Student: The target is mercuric reductase from Actinomycetes, possibly just one domain of it: MAKSKPRALRLQVQGMSCIGCEQRIGTALRRLDGVVEASADHLTGEVRVRFDPTGTDRGALVERIVLAGYTVEADNATDTNIDTDNDSVPVERGDR

The starting binder is a nanobody: EVQLVESGGGLVQAGGSLRLSCVASGIDVEDSALAWYRQPPGNERDWVATIVRGQRVSADSVKGRFTVSRDNAKNTLYLQMNSLEPEDTATYYCWDFKNKIWGQGTLVTVSS

Predicted starting complex, target first:
Amino acid sequence: MAKSKPRALRLQVQGMSCIGCEQRIGTALRRLDGVVEASADHLTGEVRVRFDPTGTDRGALVERIVLAGYTVEADNATDTNIDTDNDSVPVERGDR
Amino acid sequence: EVQLVESGGGLVQAGGSLRLSCVASGIDVEDSALAWYRQPPGNERDWVATIVRGQRVSADSVKGRFTVSRDNAKNTLYLQMNSLEPEDTATYYCWDFKNKIWGQGTLVTVSS
Repeated sequence: MAKSKPRALRLQVQGMSCIGCEQRIGTALRRLDGVVEASADHLTGEVRVRFDPTGTDRGALVERIVLAGYTVEADNATDTNIDTDNDSVPVERGDR
Repeated sequence: EVQLVESGGGLVQAGGSLRLSCVASGIDVEDSALAWYRQPPGNERDWVATIVRGQRVSADSVKGRFTVSRDNAKNTLYLQMNSLEPEDTATYYCWDFKNKIWGQGTLVTVSS
């Protein structure tokens, strides 16, 4: 029996240019066990997820968004990190 | 057969640094979605950082201090941990999202 309440997470996502992208992200997230609600806003880039932490976590949510073809901005402490370079980052994602 | 083997843990003073390694076999790190998790003593396993398609994302609690990276030639995932705090004390695990495989873990102890 799970005692935890659903948690809410907000992510900033790049690469959403239209309503179709919102639906693609929402669909990708809802495929994960434990996702209660998922929505994306292509005008702001915000993705909001409510989820059961016993079934999924932020790492899994990020993984699905990136596999769907979008870039997740690191949290506020990533002011430099992502733009963002390292030794294996594809040019399209790591350098902008 | 997918295997992940972590190493590099140890005892370190607060403010110090460590680099953890996760050597993979049975998958190519370059093409994989991989993460670091940690389990503090007596607590649940907690997400630390993910690398997928070269994109890196980390938890708020370690942001700016920990960096996930990989070396594709050595098929190894790394976690560079800087400015360590006693609260970072935990067993650190490597995770493969696709195959749902954990490594055995490597213990990091940060003394105050």

Where do they meet?

Tutor: On the target's helical residues R58, G59, A60, V62, E63, V66 and L67, and its loop residues D57, Y70, T71, V72, A74 and D75. Numbering runs sequentially along each chain, without an antibody scheme. All structures and outcomes here are computational predictions, not measurements.

The binder's CDR2 lies over the target's V62, V66, L67 and V72, while A33 in CDR1 and F97 in CDR3 meet the target's E63. In the binder's framework, Y37 hydrogen-bonds to target D57, W47 rests against target R58 and G59, and D60 forms a salt bridge with that arginine.

Student: What happens with the binder substitutions T50E, G54E and R56Q, all in CDR2?

Tutor: This candidate scores below the starting design. The original residues only graze the target, T50 at G59, G54 at S88 and R56 around A74, and the candidate has no reliable pose. Adding acids and removing a positive charge may suit this acidic surface poorly, but the substitutions can't be judged separately.

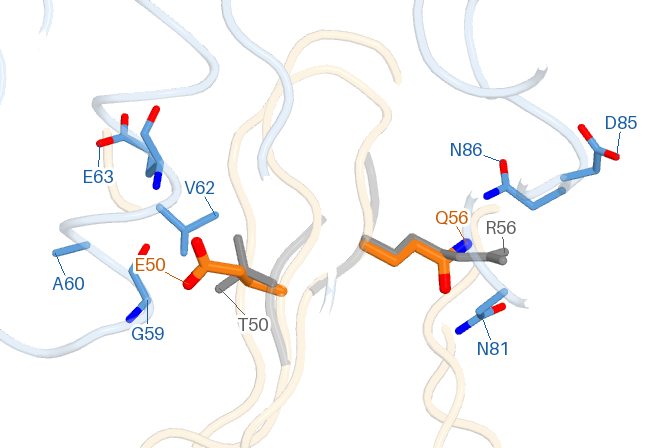
R56Q and T50E on the earlier pose near target G59, E63 and N81, with old side chains gray, new ones orange and target residues blue. Dashes in these pictures mark polar contacts in a single prediction; a bond that most other predictions lack is treated as absent in the text.

Student: And S58A with A59L, further along CDR2?

Tutor: The pair is predicted to be neutral, so the starting design remains the current lead. Neither position had a steady contact, and now the binder's A58 brushes target A74 and its L59 brushes target R58. As the pose moves, binder E44 gains a salt bridge to target R7 and Q55 bonds to the target's Y70 backbone, but A33 leaves target E63. These changes may offset each other.

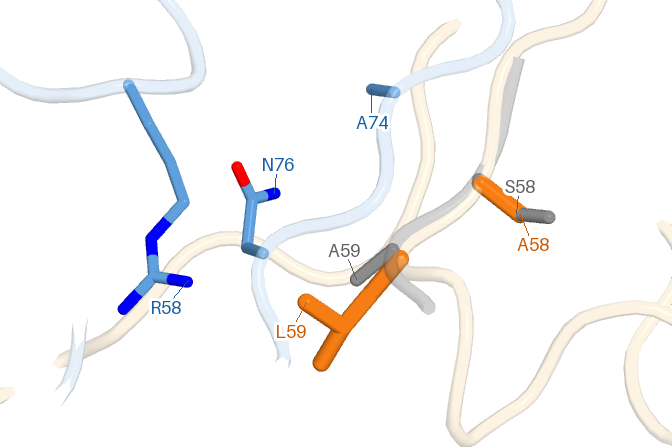
A59L and S58A near target R58, A74 and N76, with the old binder laid onto the new pose.

Student: What about V52T alone?

Tutor: The modelled interaction gets weaker. In CDR2, V52 sits against the target's V66 and L67; with threonine, no dependable pose emerges. Threonine has nearly valine's shape but trades a methyl for a hydroxyl, which probably fits poorly against those nonpolar side chains.

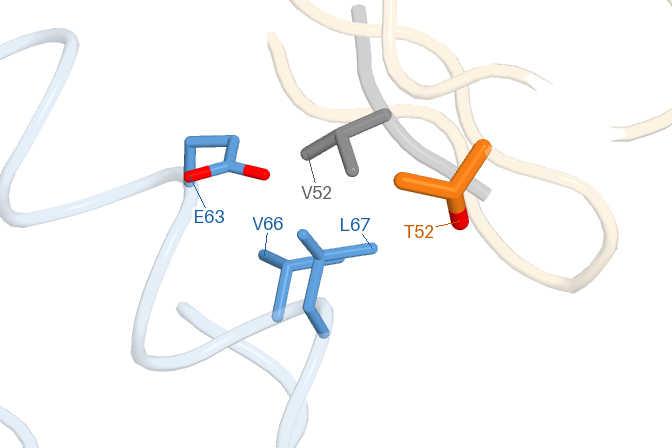
V52T beside target E63, V66 and L67.

Student: How does V57F fare in the same loop?

Tutor: It comes out far ahead in the prediction and becomes the current lead. Valine touched the target's V62 and V72, and phenylalanine reaches V66 and A74 as well. The ring seems to cover this hydrophobic patch more fully. The pose also adjusts, and the backbone of binder S58 gains a hydrogen bond to target R58.

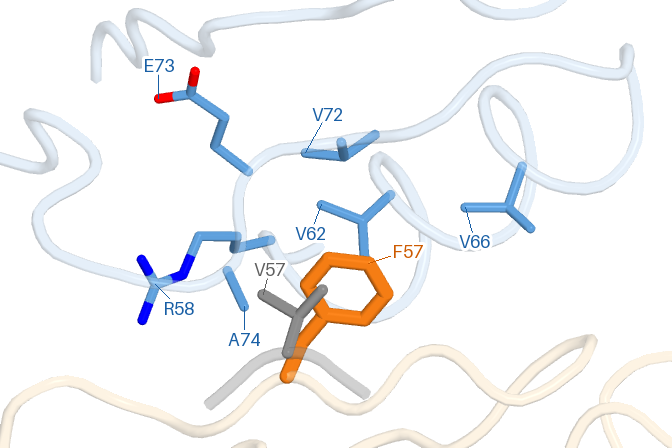
V57F among target V62, V66, V72 and A74.

Student: Starting from there, what do F57Y, S58Y and F97E do?

Tutor: They make binding far less likely, by the model. No convincing pose remains, where F57 had covered the hydrophobic patch, S58 had bonded to target R58, and F97 had lain against target G59, A60 and E63. A glutamate near E63 could be repelled, and a hydroxyl at position 57 could be awkward to bury, but neither explanation is isolated.

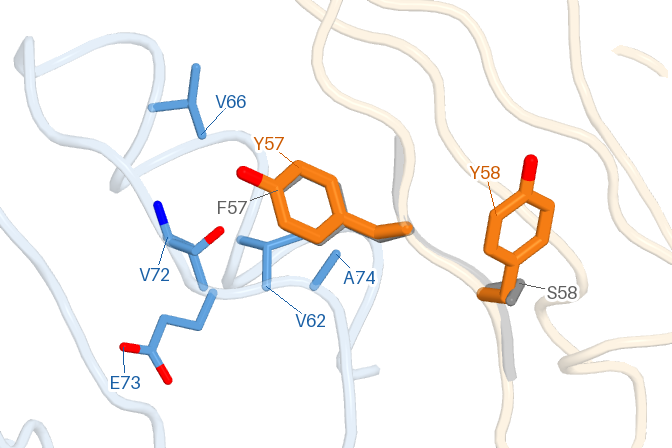
F57Y and S58Y laid onto the earlier pose, near target V62, V66, V72 and A74.

Student: Suppose S58Y comes with F97Y instead.

Tutor: The modelled interaction gets stronger, and both substitutions join F57 in the current lead. In a shifted pose, binder Y58 retains the backbone bond to target R58. Y97 keeps the ring contacts with target G59, A60 and E63 and adds a hydrogen bond to the G59 backbone. That bond is a plausible source of the gain, though Y58 may contribute.

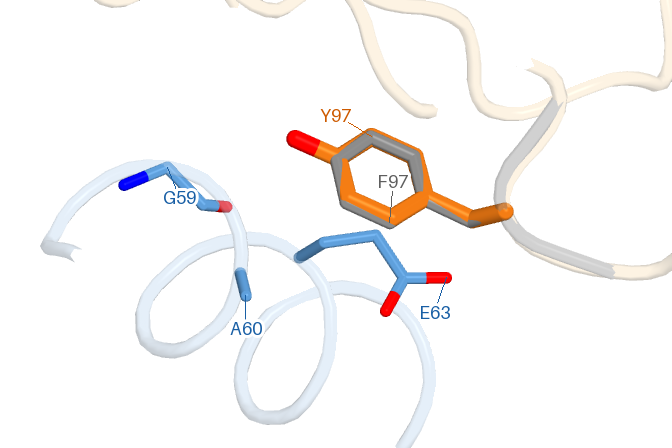
F97Y beside target G59, A60 and E63, with the old binder laid onto the new pose.

Student: What is the effect of D28T with F57V?

Tutor: That pair falls behind in the prediction. Position 28 in CDR1 has no steady contact with either side chain. F57 was touching target V62, V66 and V72, whereas valine, in an altered pose, reaches only V62. The reduced coverage is the likelier cause.

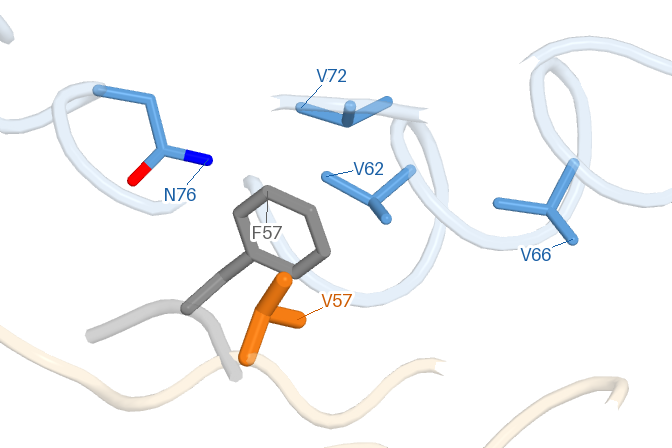
F57V near target V62, V66 and V72.

Student: And Q55N in CDR2?

Tutor: It scores far below the current lead. Q55 lies against the target's V66 and T71 and hydrogen-bonds to the V72 backbone, while the asparagine version finds no reliable pose. The amide is the same, but the side chain is one carbon shorter, so it probably can't reach that backbone.

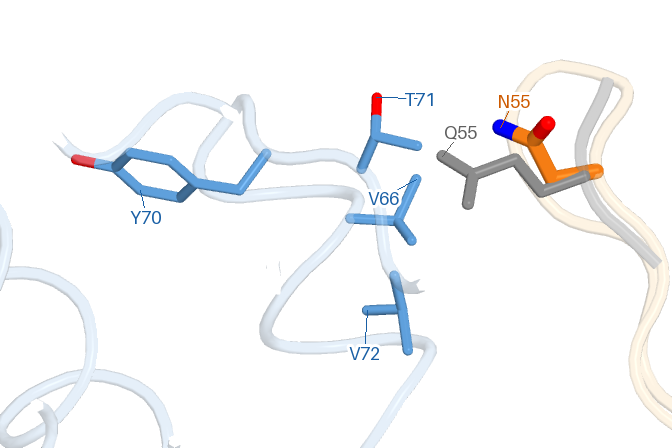
Q55N laid onto the earlier pose, beside target V66, T71 and V72.

Student: What if Q55N is joined by R53Y and G54R?

Tutor: The combination is predicted to be strongly deleterious, again without a trustworthy pose. Beforehand, R53 leaned on target V66, G54 had no steady partner, and Q55 held the target's V72 backbone. Since Q55N alone has a similar outcome, this says little about its companions except that they don't rescue it.

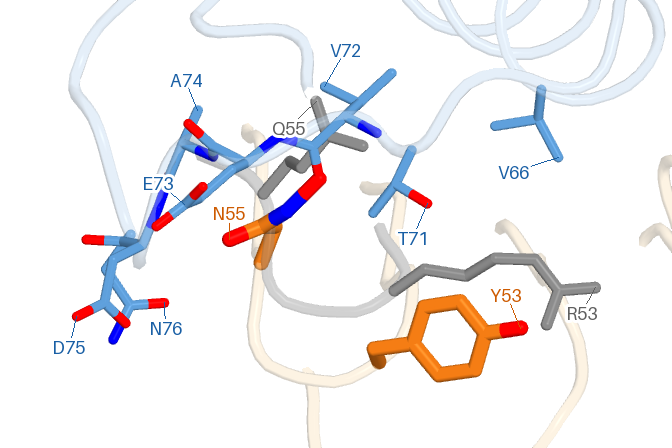
Q55N and R53Y with target V66, T71, V72 and nearby loop residues.

Student: Over in CDR1, how does A33L do?

Tutor: The modelled interaction gets much weaker. Leucine still touches target E63, as alanine did, but the binder moves: Q55 loses target V66 and T71, and F57 also loses V66. A bulky side chain here seems to push CDR2 out of place.

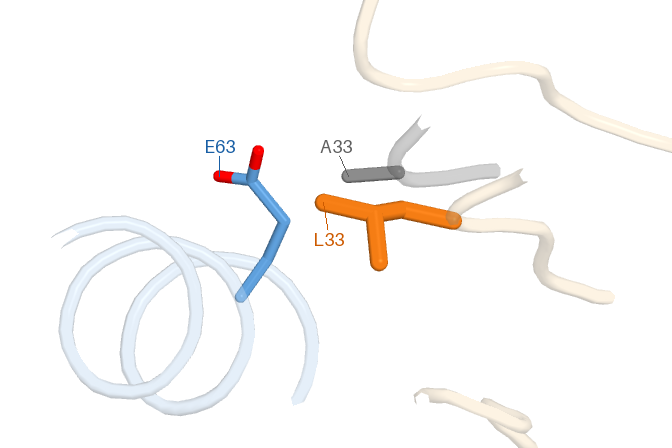
A33L next to target E63.

Student: What about R53Q, F57W and Y97F together?

Tutor: They come out far behind in the prediction. Q53 still meets target V66, but W57 trades that residue for A74, and F97 lacks the hydroxyl that bonded to the target's G59 backbone. The pose changes, and Q55 loses its hold on target V66, T71 and the V72 backbone. Tryptophan may be too large, although the blame can't be divided.

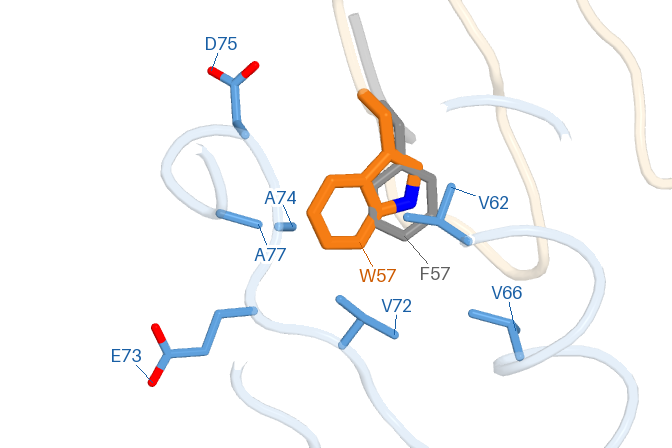
F57W among target V62, V66, V72 and A74.

Student: And A33S, G54D and R56V?

Tutor: This candidate is more likely to bind, by the model, and all three substitutions pass into the current lead. Serine stays against target E63 and adds a hydrogen bond to it, apparently without leucine's crowding. D54 has no steady contact, like the glycine before it, and V56 only skims target A74, as arginine did. With a shift in pose, R53 bonds to the target's L67 backbone while Q55 leaves V66. The new hydrogen bonds could explain the gain, but no single substitution can claim it.

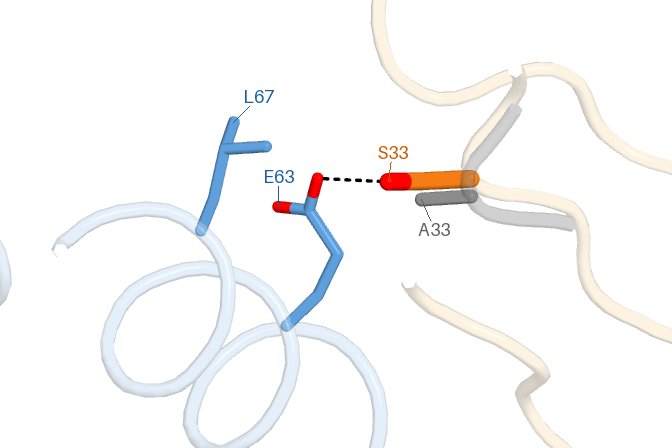
A33S near target E63 and L67.

Student: On that background, what do F57W and Y97F do?

Tutor: They score far below the current lead. W57 keeps the whole hydrophobic patch and adds a bond to the target's E73 backbone, and binder V56 and Y58 gain backbone bonds to target D75. Yet in the new pose R53 loses target V66 and L67, Q55 loses T71, and F97 can't bond to G59. The added loop contacts seem not to compensate for those losses.

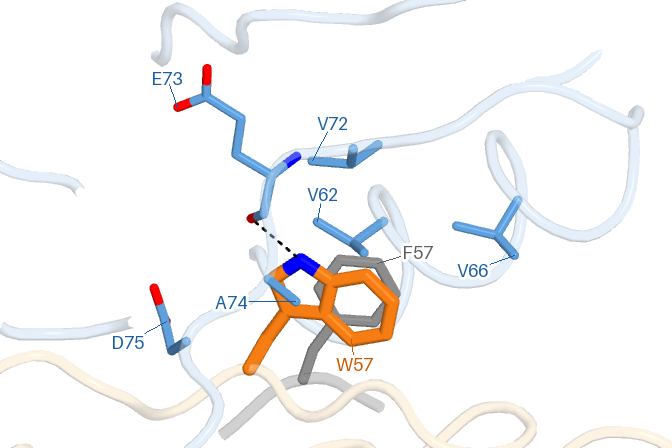
F57W with target V62, V66, V72, E73 and A74.

Student: What does F57V do by itself?

Tutor: It is predicted to be strongly deleterious. Phenylalanine spanned target V62, V66, V72 and A74, and valine retains just V62. The binder's Q55 picks up target V66 and a bond to the Y70 backbone, but apparently that can't replace the ring.

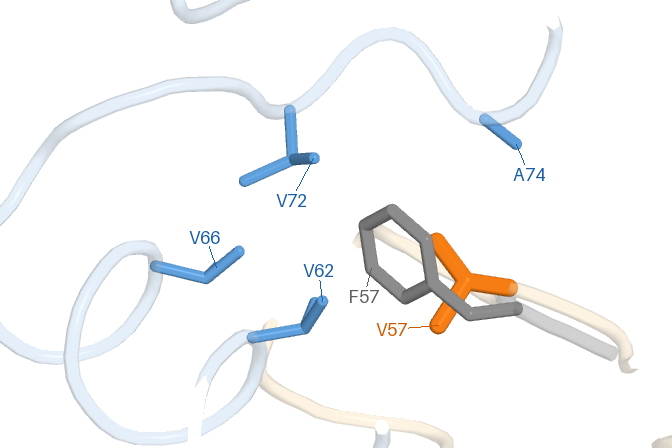
F57V facing target V62, V66, V72 and A74.

Student: How about V52H, R53Y and Y97E?

Tutor: Binding becomes far less likely, by the model, and no credible pose is found. V52 had rested on target E63 and V66, R53 had engaged V66 and the L67 backbone, and Y97 had bonded to G59. Histidine brings polarity beside V66, and glutamate puts an acid near E63. Either could hurt, as could losing the arginine.

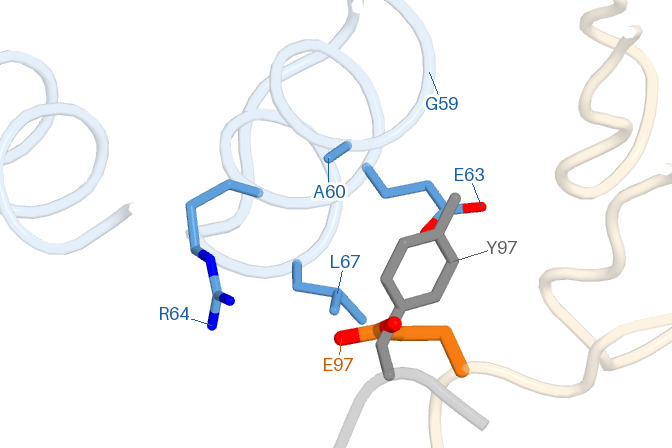
Y97E near target G59, A60 and E63.

Student: What comes of S33N, V52M and Q55M?

Tutor: The modelled interaction gets much weaker. N33 preserves the bond to target E63, and M52 extends valine's contacts to V62. M55, lacking an amide, gives up target T71 and the V72 backbone bond for contact with V66 and A74. The binder shifts, gaining backbone bonds to target D75, while R53 loses V66 and L67 and F57 loses V66. The result fits a need for glutamine at position 55, without isolating it.

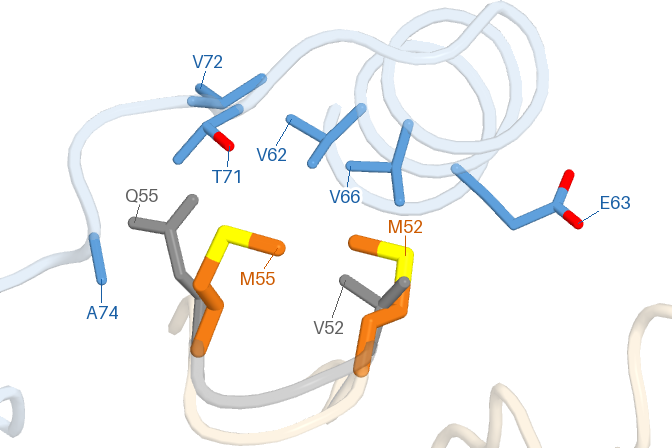
Q55M and V52M near target V62, V66, T71 and V72, with the old binder laid onto the new pose.

Student: And F57L with Y58M?

Tutor: That candidate comes out far behind in the prediction. Leucine keeps target V62 and A74 but misses V66 and V72. M58 makes a backbone bond to target R58, which Y58 was by now only brushing, and Q55 regains target V66, while Y97 loses its bond to G59. Leucine probably covers too little of the patch, though Y58M may matter too.

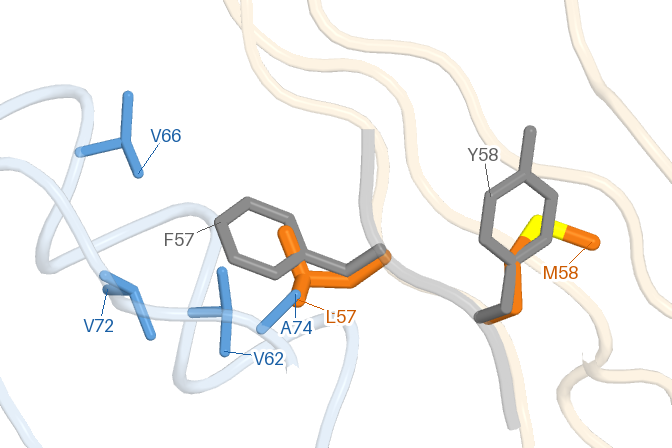
F57L and Y58M near target V62, V66, V72 and A74.

Student: Which design is best overall?

Tutor: The one carrying A33S, G54D, R56V, V57F, S58Y and F97Y. It scores far above the start, with a confidently predicted interface: EVQLVESGGGLVQAGGSLRLSCVASGIDVEDSSLAWYRQPPGNERDWVATIVRDQVFYADSVKGRFTVSRDNAKNTLYLQMNSLEPEDTATYYCWDYKNKIWGQGTLVTVSS

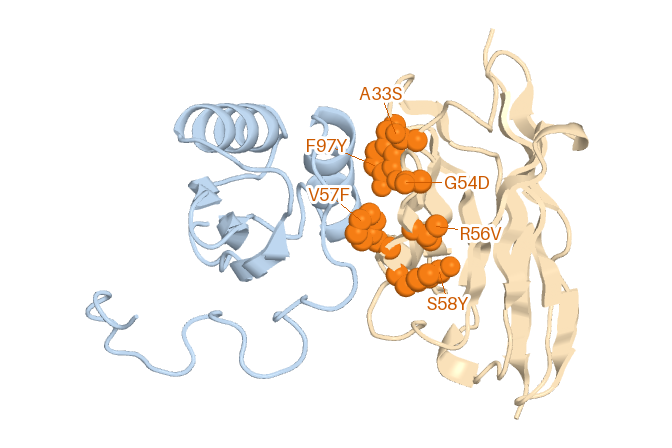
The whole final complex, with the target pale blue, the binder pale orange and side chains that differ from the start as orange spheres.

Student: So what does this target want from a binder?

Tutor: Most clearly, the predictions favor phenylalanine at binder position 57, over the target's V62, V66, V72 and A74. They also favor glutamine at 55 to reach the target's V72 backbone, and nonpolar valine at 52 against V66. With less certainty, because they arrive with other substitutions, they favor a small serine at 33 bonding to target E63 and tyrosine at 97 bonding to the G59 backbone. The binder's R53 and its framework residues Y37, W47, D60 and K63 also support the modelled interface, but none is varied alone.

The predictions disfavor valine at 57, a shorter amide at 55, a hydroxyl at 52 and leucine's bulk at 33. Candidates with tryptophan, tyrosine or leucine at 57, or glutamate at 97, also fall behind, though always in combination. Extra contacts with the target's loop seem a poor trade when they cost the binder its hold around V66.